# Mutating a nanobody against a bacterial DUF192 domain-containing protein

Target sequence: MITRKSYFYLLVITSYISIIYSSSSLSNNPNSLSELKNWGKGVVTVQTTKTENAKFRVVIAKSNKERRQGLMHIESMKDNEGMIFIFNPPRKVSMWMRNTPMTLDMIFINKDGEIITIENSATPYSTKGIPSNGSIKWVLEINGGLSERLNIKAGDSVKLSTIEALAEE

Starting nanobody, numbered sequentially along the chain like the target: EVQLVESGGGLVQAGGSLRLFCAASGFTLSGAIMAWLRQAPGKRREWVALITSPNDTDYADSVKDRFTISRDNAKNTVSLQMNSLKPEDTAIYFCARLEDDGGALWGQGTQVTVSS

Predicted structure:
């Protein structure tokens, strides 16, 4: 006895439309470092072969959202400014210049605070992946060409002093 | 001996102003990265202001446009001008020098009390 025709259940999934619009609610892109409100702050010190260390005031990208934003849409920064990306746990990463109008140097720093690779003057707006070529805990992004002018090289030691860590002591 | 000594704390009415000073001894302040932090009773210590070389400054959002950090290299001091003070600004204020190794040299602190 055959009686059962297949009935299609059309599940109307309308409840997800509002979720999509909620995730895309960001309307303004910052175009200066000062517009990155409530991001962590710190100072990076690079120990070079020169008599004086190089120091940078940094904005800290530590969350997934912050790291994806990075320096996108930022049009300029001072030669003593930068962004440091934090990867905890340390891992291999690939960086890019999507939506990034500045020319940047990317400095890849391993778990021991040692620079392993420097990408000099990464091309603005490029979507080409720039590999870390090793496990890293930090990426420091500074003005393009600055690492060469300051004699920052692979093997140099990097320290990060976060203002939040000092406050928690 | 290397030390920082804060001064200028005291009692002030809400809406008033106060200027704190941090005197450095045993080292030259110029080129150092200096900060002010504060700790209210029963609260965690929070950062307030940062000055790097030469006149680059940054502030916590809660004090921005009311507080001004400055440096006097001739007197070897850092100061914090505090305007439009609120009861919430009541705290012990600490001066600190940020070290290259991630630590800090701390002063002993100065009390600021803002009465309503």
């Amino acid at each position: 006895m055959i009686t059962r025709k297949s009935y299609f259940y059309l599940l109307v999934i309308t409840s997800y439309i509002s979720i999509i619009y909620s995730s895309s609610s960001l309307s303004n892109n910052p175009n200066s470092l000062s517009e990155l409100k409530n991001w962590g702050k710190g100072v990076v010190t690079v120990q070079t072969t020169k008599t004086e260390n190089a120091k940078f005031r940094v904005v800290i990208a530590k969350s997934n959202k912050e790291r994806r934003q990075g320096l996108m849409h930022i049009e300029s920064m001072k030669d003593n400014e930068g962004m440091i990306f934090i990867f905890n746990p340390p891992r291999k990463v690939s960086m890019w210049m999507r939506n990034t109008p500045m020319t940047l140097d990317m400095i890849f720093i391993n778990k021991d605070g040692e620079i392993i690779t420097i990408e000099n003057s990464a091309t603005p707006y490029s979507t080409k992946g720039i590999p870390s070529n090793g496990s890293i805990k930090w990426v420091l992004e500074i003005n393009g060409g600055l690492s060469e002018r300051l004699n920052i090289k692979a093997g140099d030691s990097v320290k990060l002093s976060t203002i939040e860590a000092l406050a928690e002591e | 001996e290397v030390q920082l000594v804060e001064s200028g704390g005291g009692l002030v009415q809400a809406g008033g102003s106060l200027r704190l000073f941090c005197a450095a001894s045993g080292f030259t302040l110029s080129g150092a990265i200096m900060a002010w932090l504060r700790q209210a009773p029963g609260k965690r210590r929070e950062w307030v202001a940062l000055i790097t070389s030469p006149n680059d400054t940054d502030y916590a959002d809660s004090v921005k446009d009311r507080f001004t950090i400055s440096r006097d290299n001739a007197k070897n001091t850092v100061s914090l001008q505090m305007n439009s003070l609120k009861p919430e600004d009541t705290a012990i204020y600490f001066c600190a020098r940020l070290e290259d190794d991630g630590g800090a040299l701390w002063g002993q602190g100065t009390q600021v009390t803002v009465s309503s």

All structures and binding effects described here are computed predictions, not laboratory measurements.

## Design 1: S53->A + L98->Y

The starting nanobody is the parent, meaning the best design so far. Its S53 in CDR2 has no steady target contact, while L98 in CDR3 rests against target L166. What happens with alanine and tyrosine in their places?

Result: Predicted binding is reduced, and the model cannot place the binder reliably. Tyrosine may be too bulky beside target L166, but the two mutations cannot be judged separately.

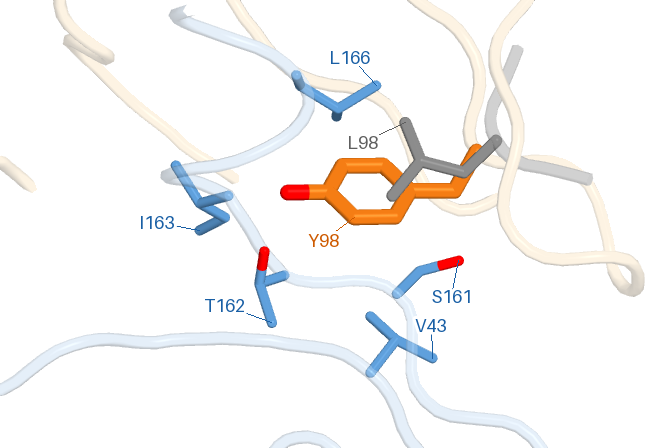
L98->Y near target S161, I163 and L166, with the old side chain gray, the new one orange and target residues blue. Throughout, dashed lines are the polar contacts of just the one model drawn; the text follows the consensus of the predictions, so the two can differ.

## Design 2: D56->E

Binder D56 in CDR2 lies against target R57, forms a salt bridge with K78 and hydrogen-bonds to N80. What does a longer acidic side chain do here?

Result: Predicted binding is essentially unchanged, so the parent stays. E56 forms salt bridges with target R57 and K78, but the N80 hydrogen bond disappears, as does the salt bridge from binder R44 to target E168. Either acid seems to suit this basic patch.

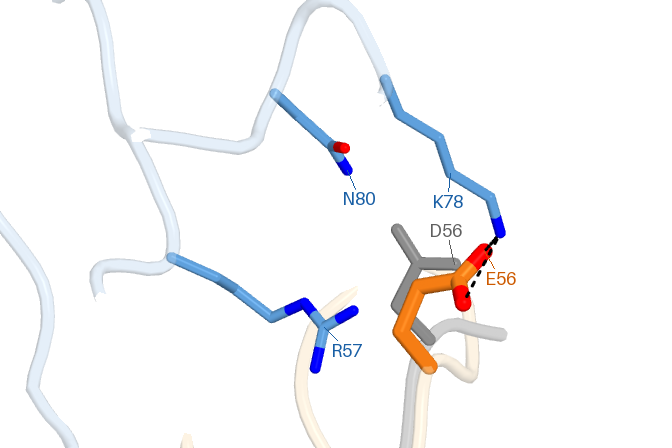
D56->E with target R57, K78 and N80.

## Design 3: E99->R + G102->F

In CDR3, the backbone of E99 hydrogen-bonds to target S161, and G102 grazes target L160, S161 and L166. How does the loop take a charge reversal and an aromatic ring?

Result: Predicted affinity stays about level, and the parent is kept. R99 only brushes target S161, while F102 settles against target A165 and binder L98 gains contact with S161. The added packing may offset the lost hydrogen bond.

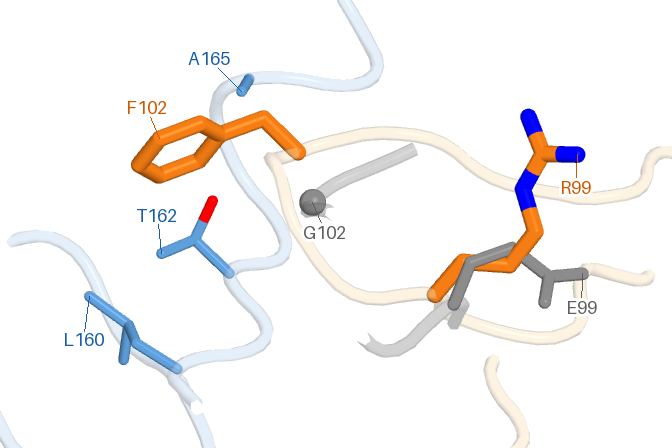
G102->F + E99->R near target L160, T162 and A165, with the old binder laid onto the new pose.

## Design 4: D56->T + D58->E

Binder D56 contacts target R57, K78 and N80, and nearby D58 in CDR2 forms a salt bridge with target K41. What follows when one acid becomes neutral and the other longer?

Result: Predicted affinity decreases, and no dependable pose emerges. Threonine cannot form a salt bridge, which may matter among these basic residues, though the extra length at 58 could also contribute.

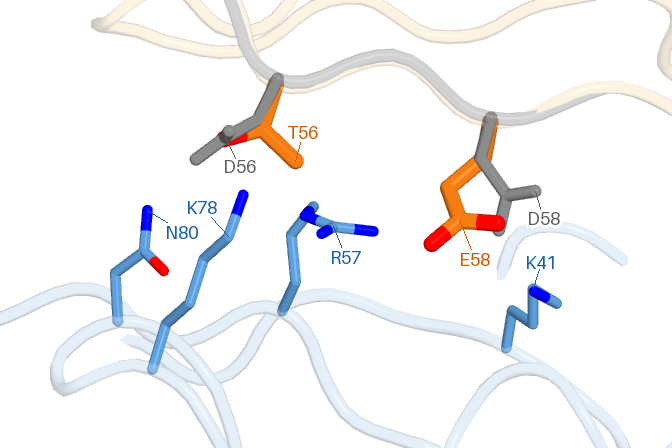
D56->T + D58->E laid onto the parent's pose, near target K41, R57, K78 and N80.

## Design 5: D56->W + D58->L

The same binder aspartates pair with target K78 and K41. Lysine and arginine have hydrocarbon stems as well as charged tips, so how do hydrophobic partners compare?

Result: Predicted binding is reduced, with the binder's placement uncertain. Removing both negative charges probably leaves the basic patch without partners, and tryptophan may also crowd it.

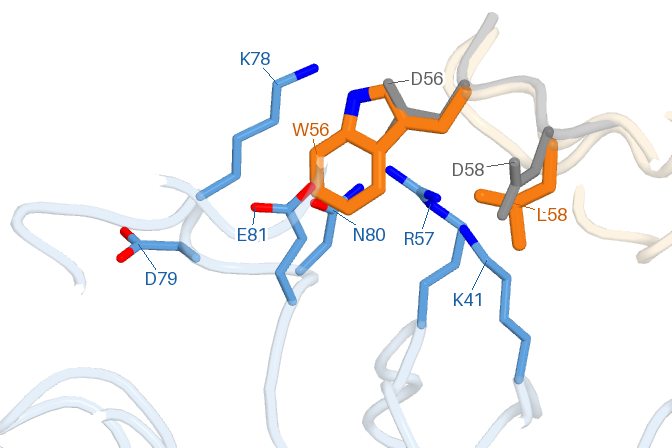
D56->W + D58->L laid onto the parent's pose, near target K41, R57, K78 and N80.

## Design 6: I33->N + D101->G

I33 in CDR1 sits against target V43, and D101 in CDR3 has no lasting target contact. What comes of making the first polar and removing the second's side chain?

Result: Predicted binding is improved, and this design becomes the parent. N33 still meets target V43, and G101 lightly touches target K159, L160 and S161. Binder G102 gains a backbone-to-backbone hydrogen bond with target L160 and binder L98 meets S161, although the salt bridge from binder R44 to target E168 is lost. Glycine may let CDR3 approach this strand more closely, but neither mutation is tested alone.

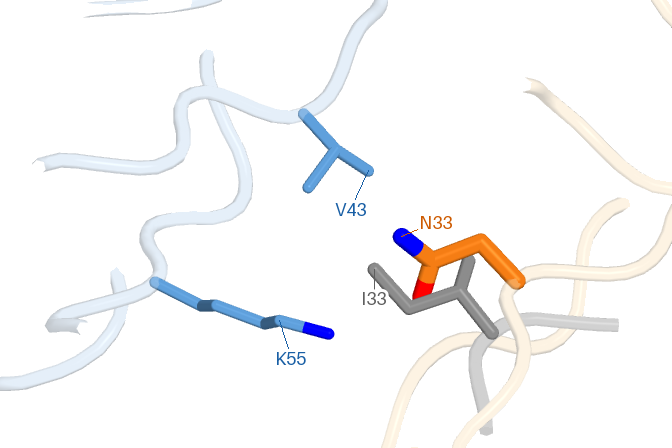
I33->N with target V43 and K55.

## Design 7: E99->L + G102->D

Binder E99 and G102 both hydrogen-bond through their backbones, to target S161 and L160 respectively. Do their side chains matter?

Result: Predicted binding is about unchanged, and the parent stands. L99 keeps the S161 bond, while D102 has no steady target contact. Together with design 3, this suggests that both positions tolerate varied side chains.

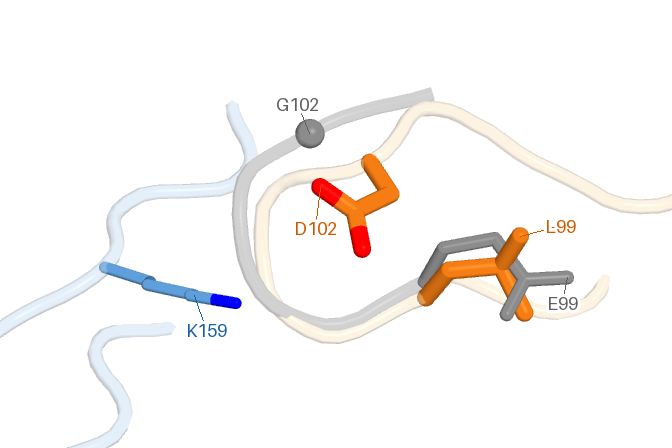
G102->D + E99->L near target K159, with the old binder laid onto the new pose.

## Design 8: T52->V

T52 in CDR2 makes only slight contact with target V43 and R57. Valine has nearly the same shape, with a methyl in place of the hydroxyl. What is the effect?

Result: Predicted affinity increases, and V52 is carried forward. It nestles against target V43 and R57, probably because a nonpolar group suits the valine and the arginine's stem. Binder L50 gains packing with R57, binder D56 gains a salt bridge to it, and binder R44 pairs with target E168 again. Binder N33 and L98 loosen from target V43 and S161, respectively.

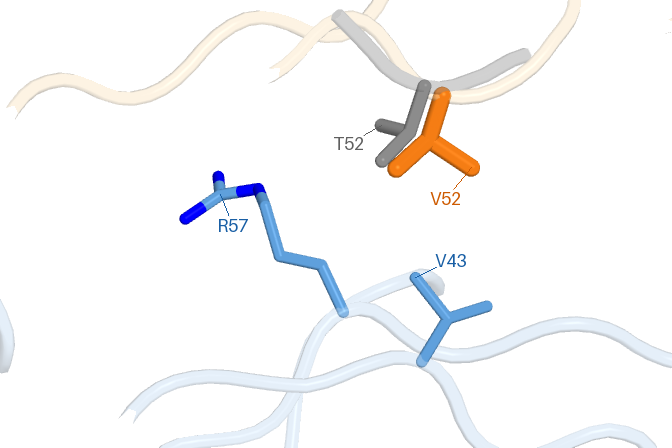
T52->V with target V43 and R57.

## Design 9: N33->I + D100->E

Binder N33 now just grazes target V43 and K55, and D100 in CDR3 does the same with target T45 and K159. What happens when isoleucine returns and the acid is lengthened?

Result: Predicted binding is improved, and both mutations join the parent. I33 lies against target V43 and E100 against target K159, plausibly through a better hydrophobic match and a longer reach. The backbone of binder G31 hydrogen-bonds to target K55, and binder L98 regains target S161. Binder R44, R45 and L50 lose interactions with target E168, A167 and R57, respectively. The gain belongs to the pair, though it hints that N33 was not what helped in design 6.

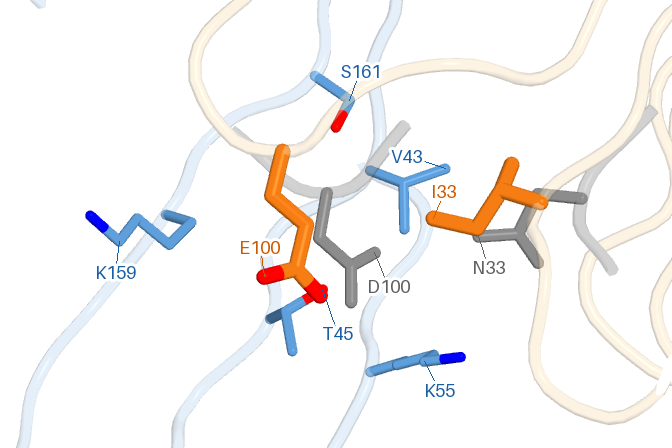
D100->E + N33->I with target V43, T45, K55 and K159.

## Design 10: L50->R

L50 in CDR2 lightly touches target V43, R57 and I163. How does a long, positive side chain fare here?

Result: Predicted affinity decreases sharply, and the model finds no convincing pose. Arginine likely brings a charge beside hydrophobic residues and close to the like-charged target R57. A position with only light contacts can still be restrictive.

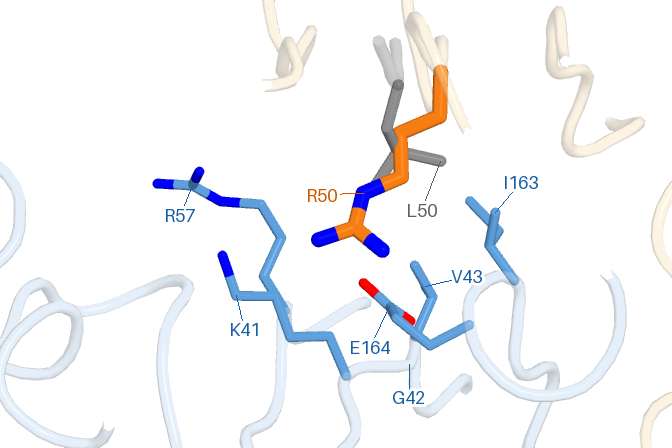
L50->R near target K41, V43, R57 and I163.

## Design 11: L98->I + A104->I

In CDR3, L98 rests against target S161 and L166, and A104 also meets L166. What does isoleucine do at both positions?

Result: Predicted binding is greatly reduced, and the parent is retained. Both isoleucines contact target L166, but I98 loses S161. Branching near the backbone may fit poorly here, although the contacts hardly explain so large a drop.

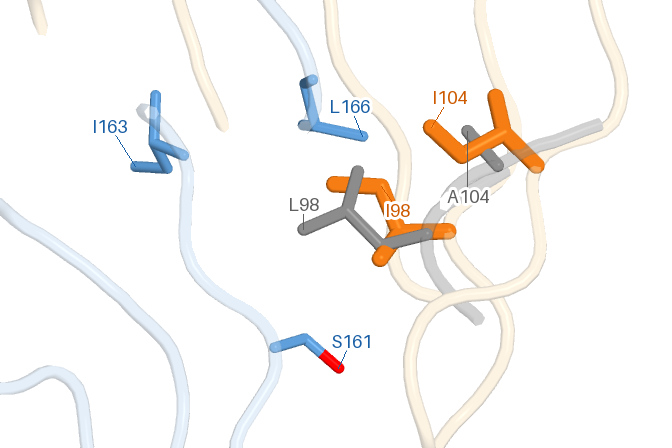
L98->I + A104->I with target S161, I163 and L166.

## Design 12: G31->A + L98->S

The backbone of G31 in CDR1 hydrogen-bonds to target K55, while binder L98 lies against target S161 and L166. How do alanine and a small polar serine compare?

Result: Predicted affinity decreases steeply, so neither is kept. A31 preserves the K55 bond, and S98 hydrogen-bonds to target S161 while still touching L166. A hydrogen bond may be poor compensation for leucine's hydrophobic bulk, or position 31 may need glycine's flexibility.

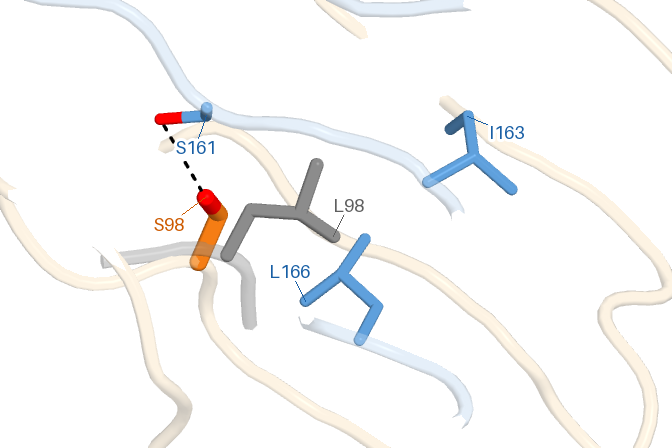
L98->S with target S161, I163 and L166.

## Design 13: G31->Y + D58->Y

Binder G31 hydrogen-bonds to target K55, and D58 now forms salt bridges with target K41 and R57. What happens with tyrosine facing these basic residues?

Result: Predicted binding is much reduced, and the parent remains. Y31 only skims target K55, Y58 lies against K41 and R57 without salt bridges, and binder V52 loses its packing with R57. Ring contacts apparently do not replace the lost polar interactions, though either mutation could dominate.

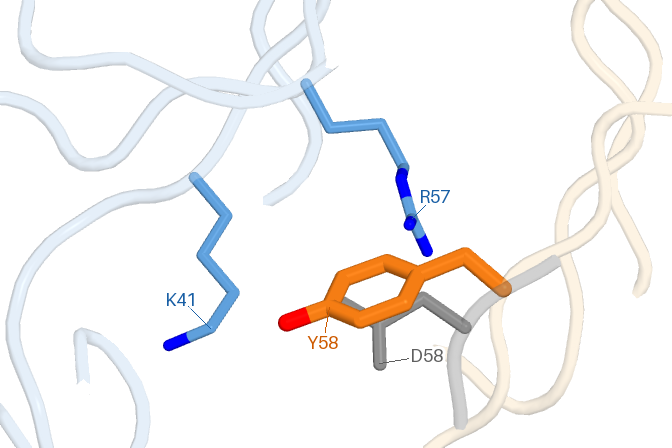
D58->Y with target K41 and R57.

## Design 14: G102->P + G103->D

These CDR3 glycines make only faint contacts, G102 with target L160 and G103 with target L166. What follows from less flexible residues?

Result: Predicted affinity increases, making this the new parent. P102 brushes target T162, A165 and L166, and D103 brushes L166. The clearer gains lie elsewhere: binder G101 forms a backbone-to-backbone hydrogen bond with target T162, and binder L50 and D58 press against target R57 as D56 loses that packing. The pair may hold CDR3 in a shape that matches the target strand.

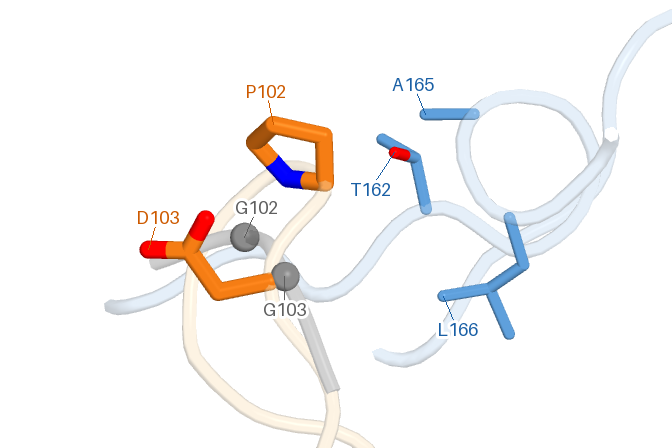
G102->P + G103->D with target T162, A165 and L166.

## Design 15: E100->P

Binder E100 lies along target K159. What does another proline in CDR3 do?

Result: Predicted binding is reduced, so E100 stays. P100 scarcely reaches target K159. Binder E99 gains contact with K159 and S161, including a hydrogen bond, but its backbone bond to S161 is lost. So are the backbone pairing of binder G101 with target L160 and the packing of binder V52 with target V43. Proline here probably distorts the stretch that follows the strand.

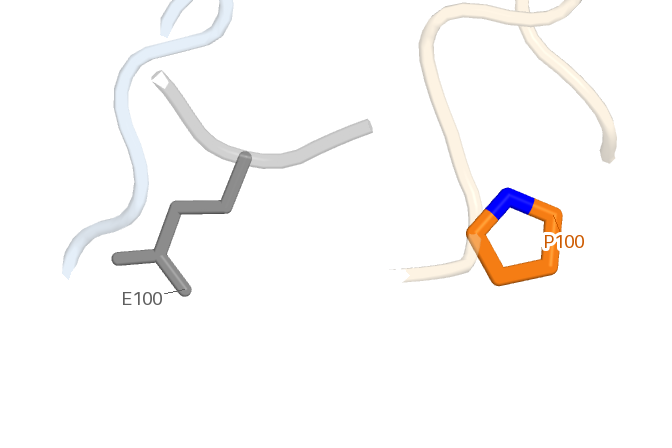
E100->P with the old binder laid onto the new pose, where no target residue is close enough to be drawn.

## Design 16: E100->W + A104->M

Binder E100 contacts target K159, while A104 now only grazes target L166. How do larger hydrophobic side chains perform?

Result: Predicted affinity decreases, and the parent is kept. W100 meets target T45 and K159, and M104 reaches target I163. However, binder G31 loses its hydrogen bond to target K55, and binder L37 and L50 lose packing with target L166 and V43, respectively. The extra bulk may shift the binder, and losing the acid beside K159 may also matter.

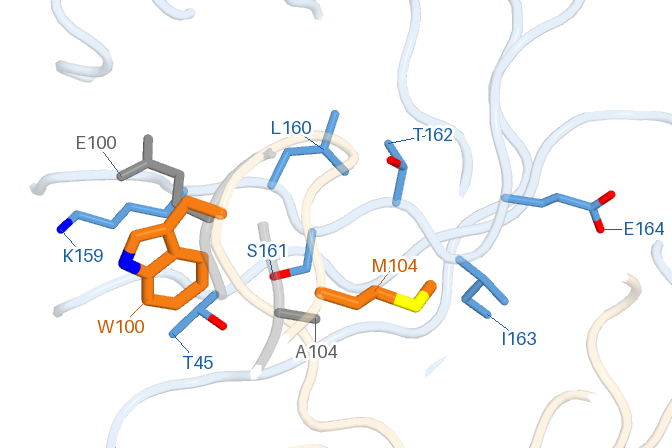
E100->W + A104->M with target T45, K159 and I163.

## Design 17: D56->Y + G101->E

Binder D56 forms a salt bridge with target R57 and hydrogen-bonds to N80. The backbone of binder G101 bonds to target L160 and T162. What happens when both grow?

Result: Predicted binding is strongly reduced, and no trustworthy pose is found. Tyrosine removes the charge facing target R57, and glutamate may obstruct the close backbone approach at 101. Either could account for the loss.

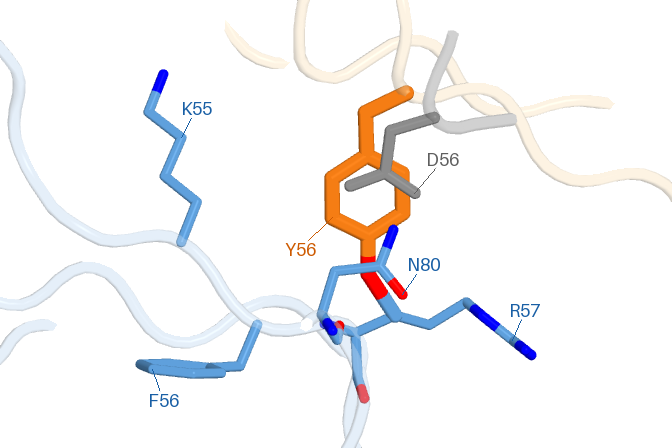
D56->Y near target K55, F56, R57 and N80.

## The best design

Design 14 is the best overall, with predicted binding greatly improved over the start and an interface modelled with moderate confidence. It carries T52->V + D100->E + D101->G + G102->P + G103->D, with position 33 back to isoleucine.

Its sequence is: EVQLVESGGGLVQAGGSLRLFCAASGFTLSGAIMAWLRQAPGKRREWVALIVSPNDTDYADSVKDRFTISRDNAKNTVSLQMNSLKPEDTAIYFCARLEEGPDALWGQGTQVTVSS

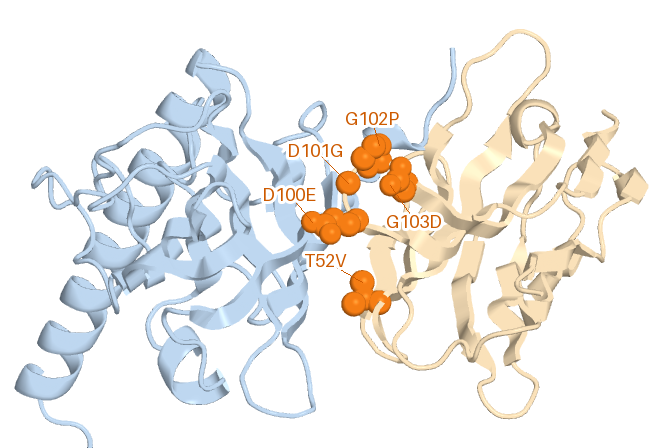
The final complex, with the target pale blue, the binder pale orange and side chains that differ from the start as orange spheres.

## What this target wants from a binder

Around target V43 and the stem of R57, the predictions favor nonpolar side chains at binder positions 33, 50 and 52. Single mutations give the clearest evidence: valine beats threonine at 52, and arginine at 50 is heavily penalized.

Facing target K41, R57 and N80, they favor acids at binder positions 56 and 58. Glutamate is tolerated at 56, but every design that removes either charge has reduced predicted binding, always alongside another mutation.

Along target K159 to T162, they favor a CDR3 that can hydrogen-bond through its backbone, with E100, G101 and the P102 and D103 pair. Position 99 appears permissive, whereas proline at 100 is disfavored.

Target L166 and I163 provide a hydrophobic anchor for binder L98 and the framework residues L37, W47 and W106, the last three untested by mutation. Paired mutations suggest keeping leucine at 98, a small residue at 104 and glycine at 31, whose backbone bonds to target K55. Throughout, the predictions disfavor adding bulk at the expense of established salt bridges and backbone hydrogen bonds.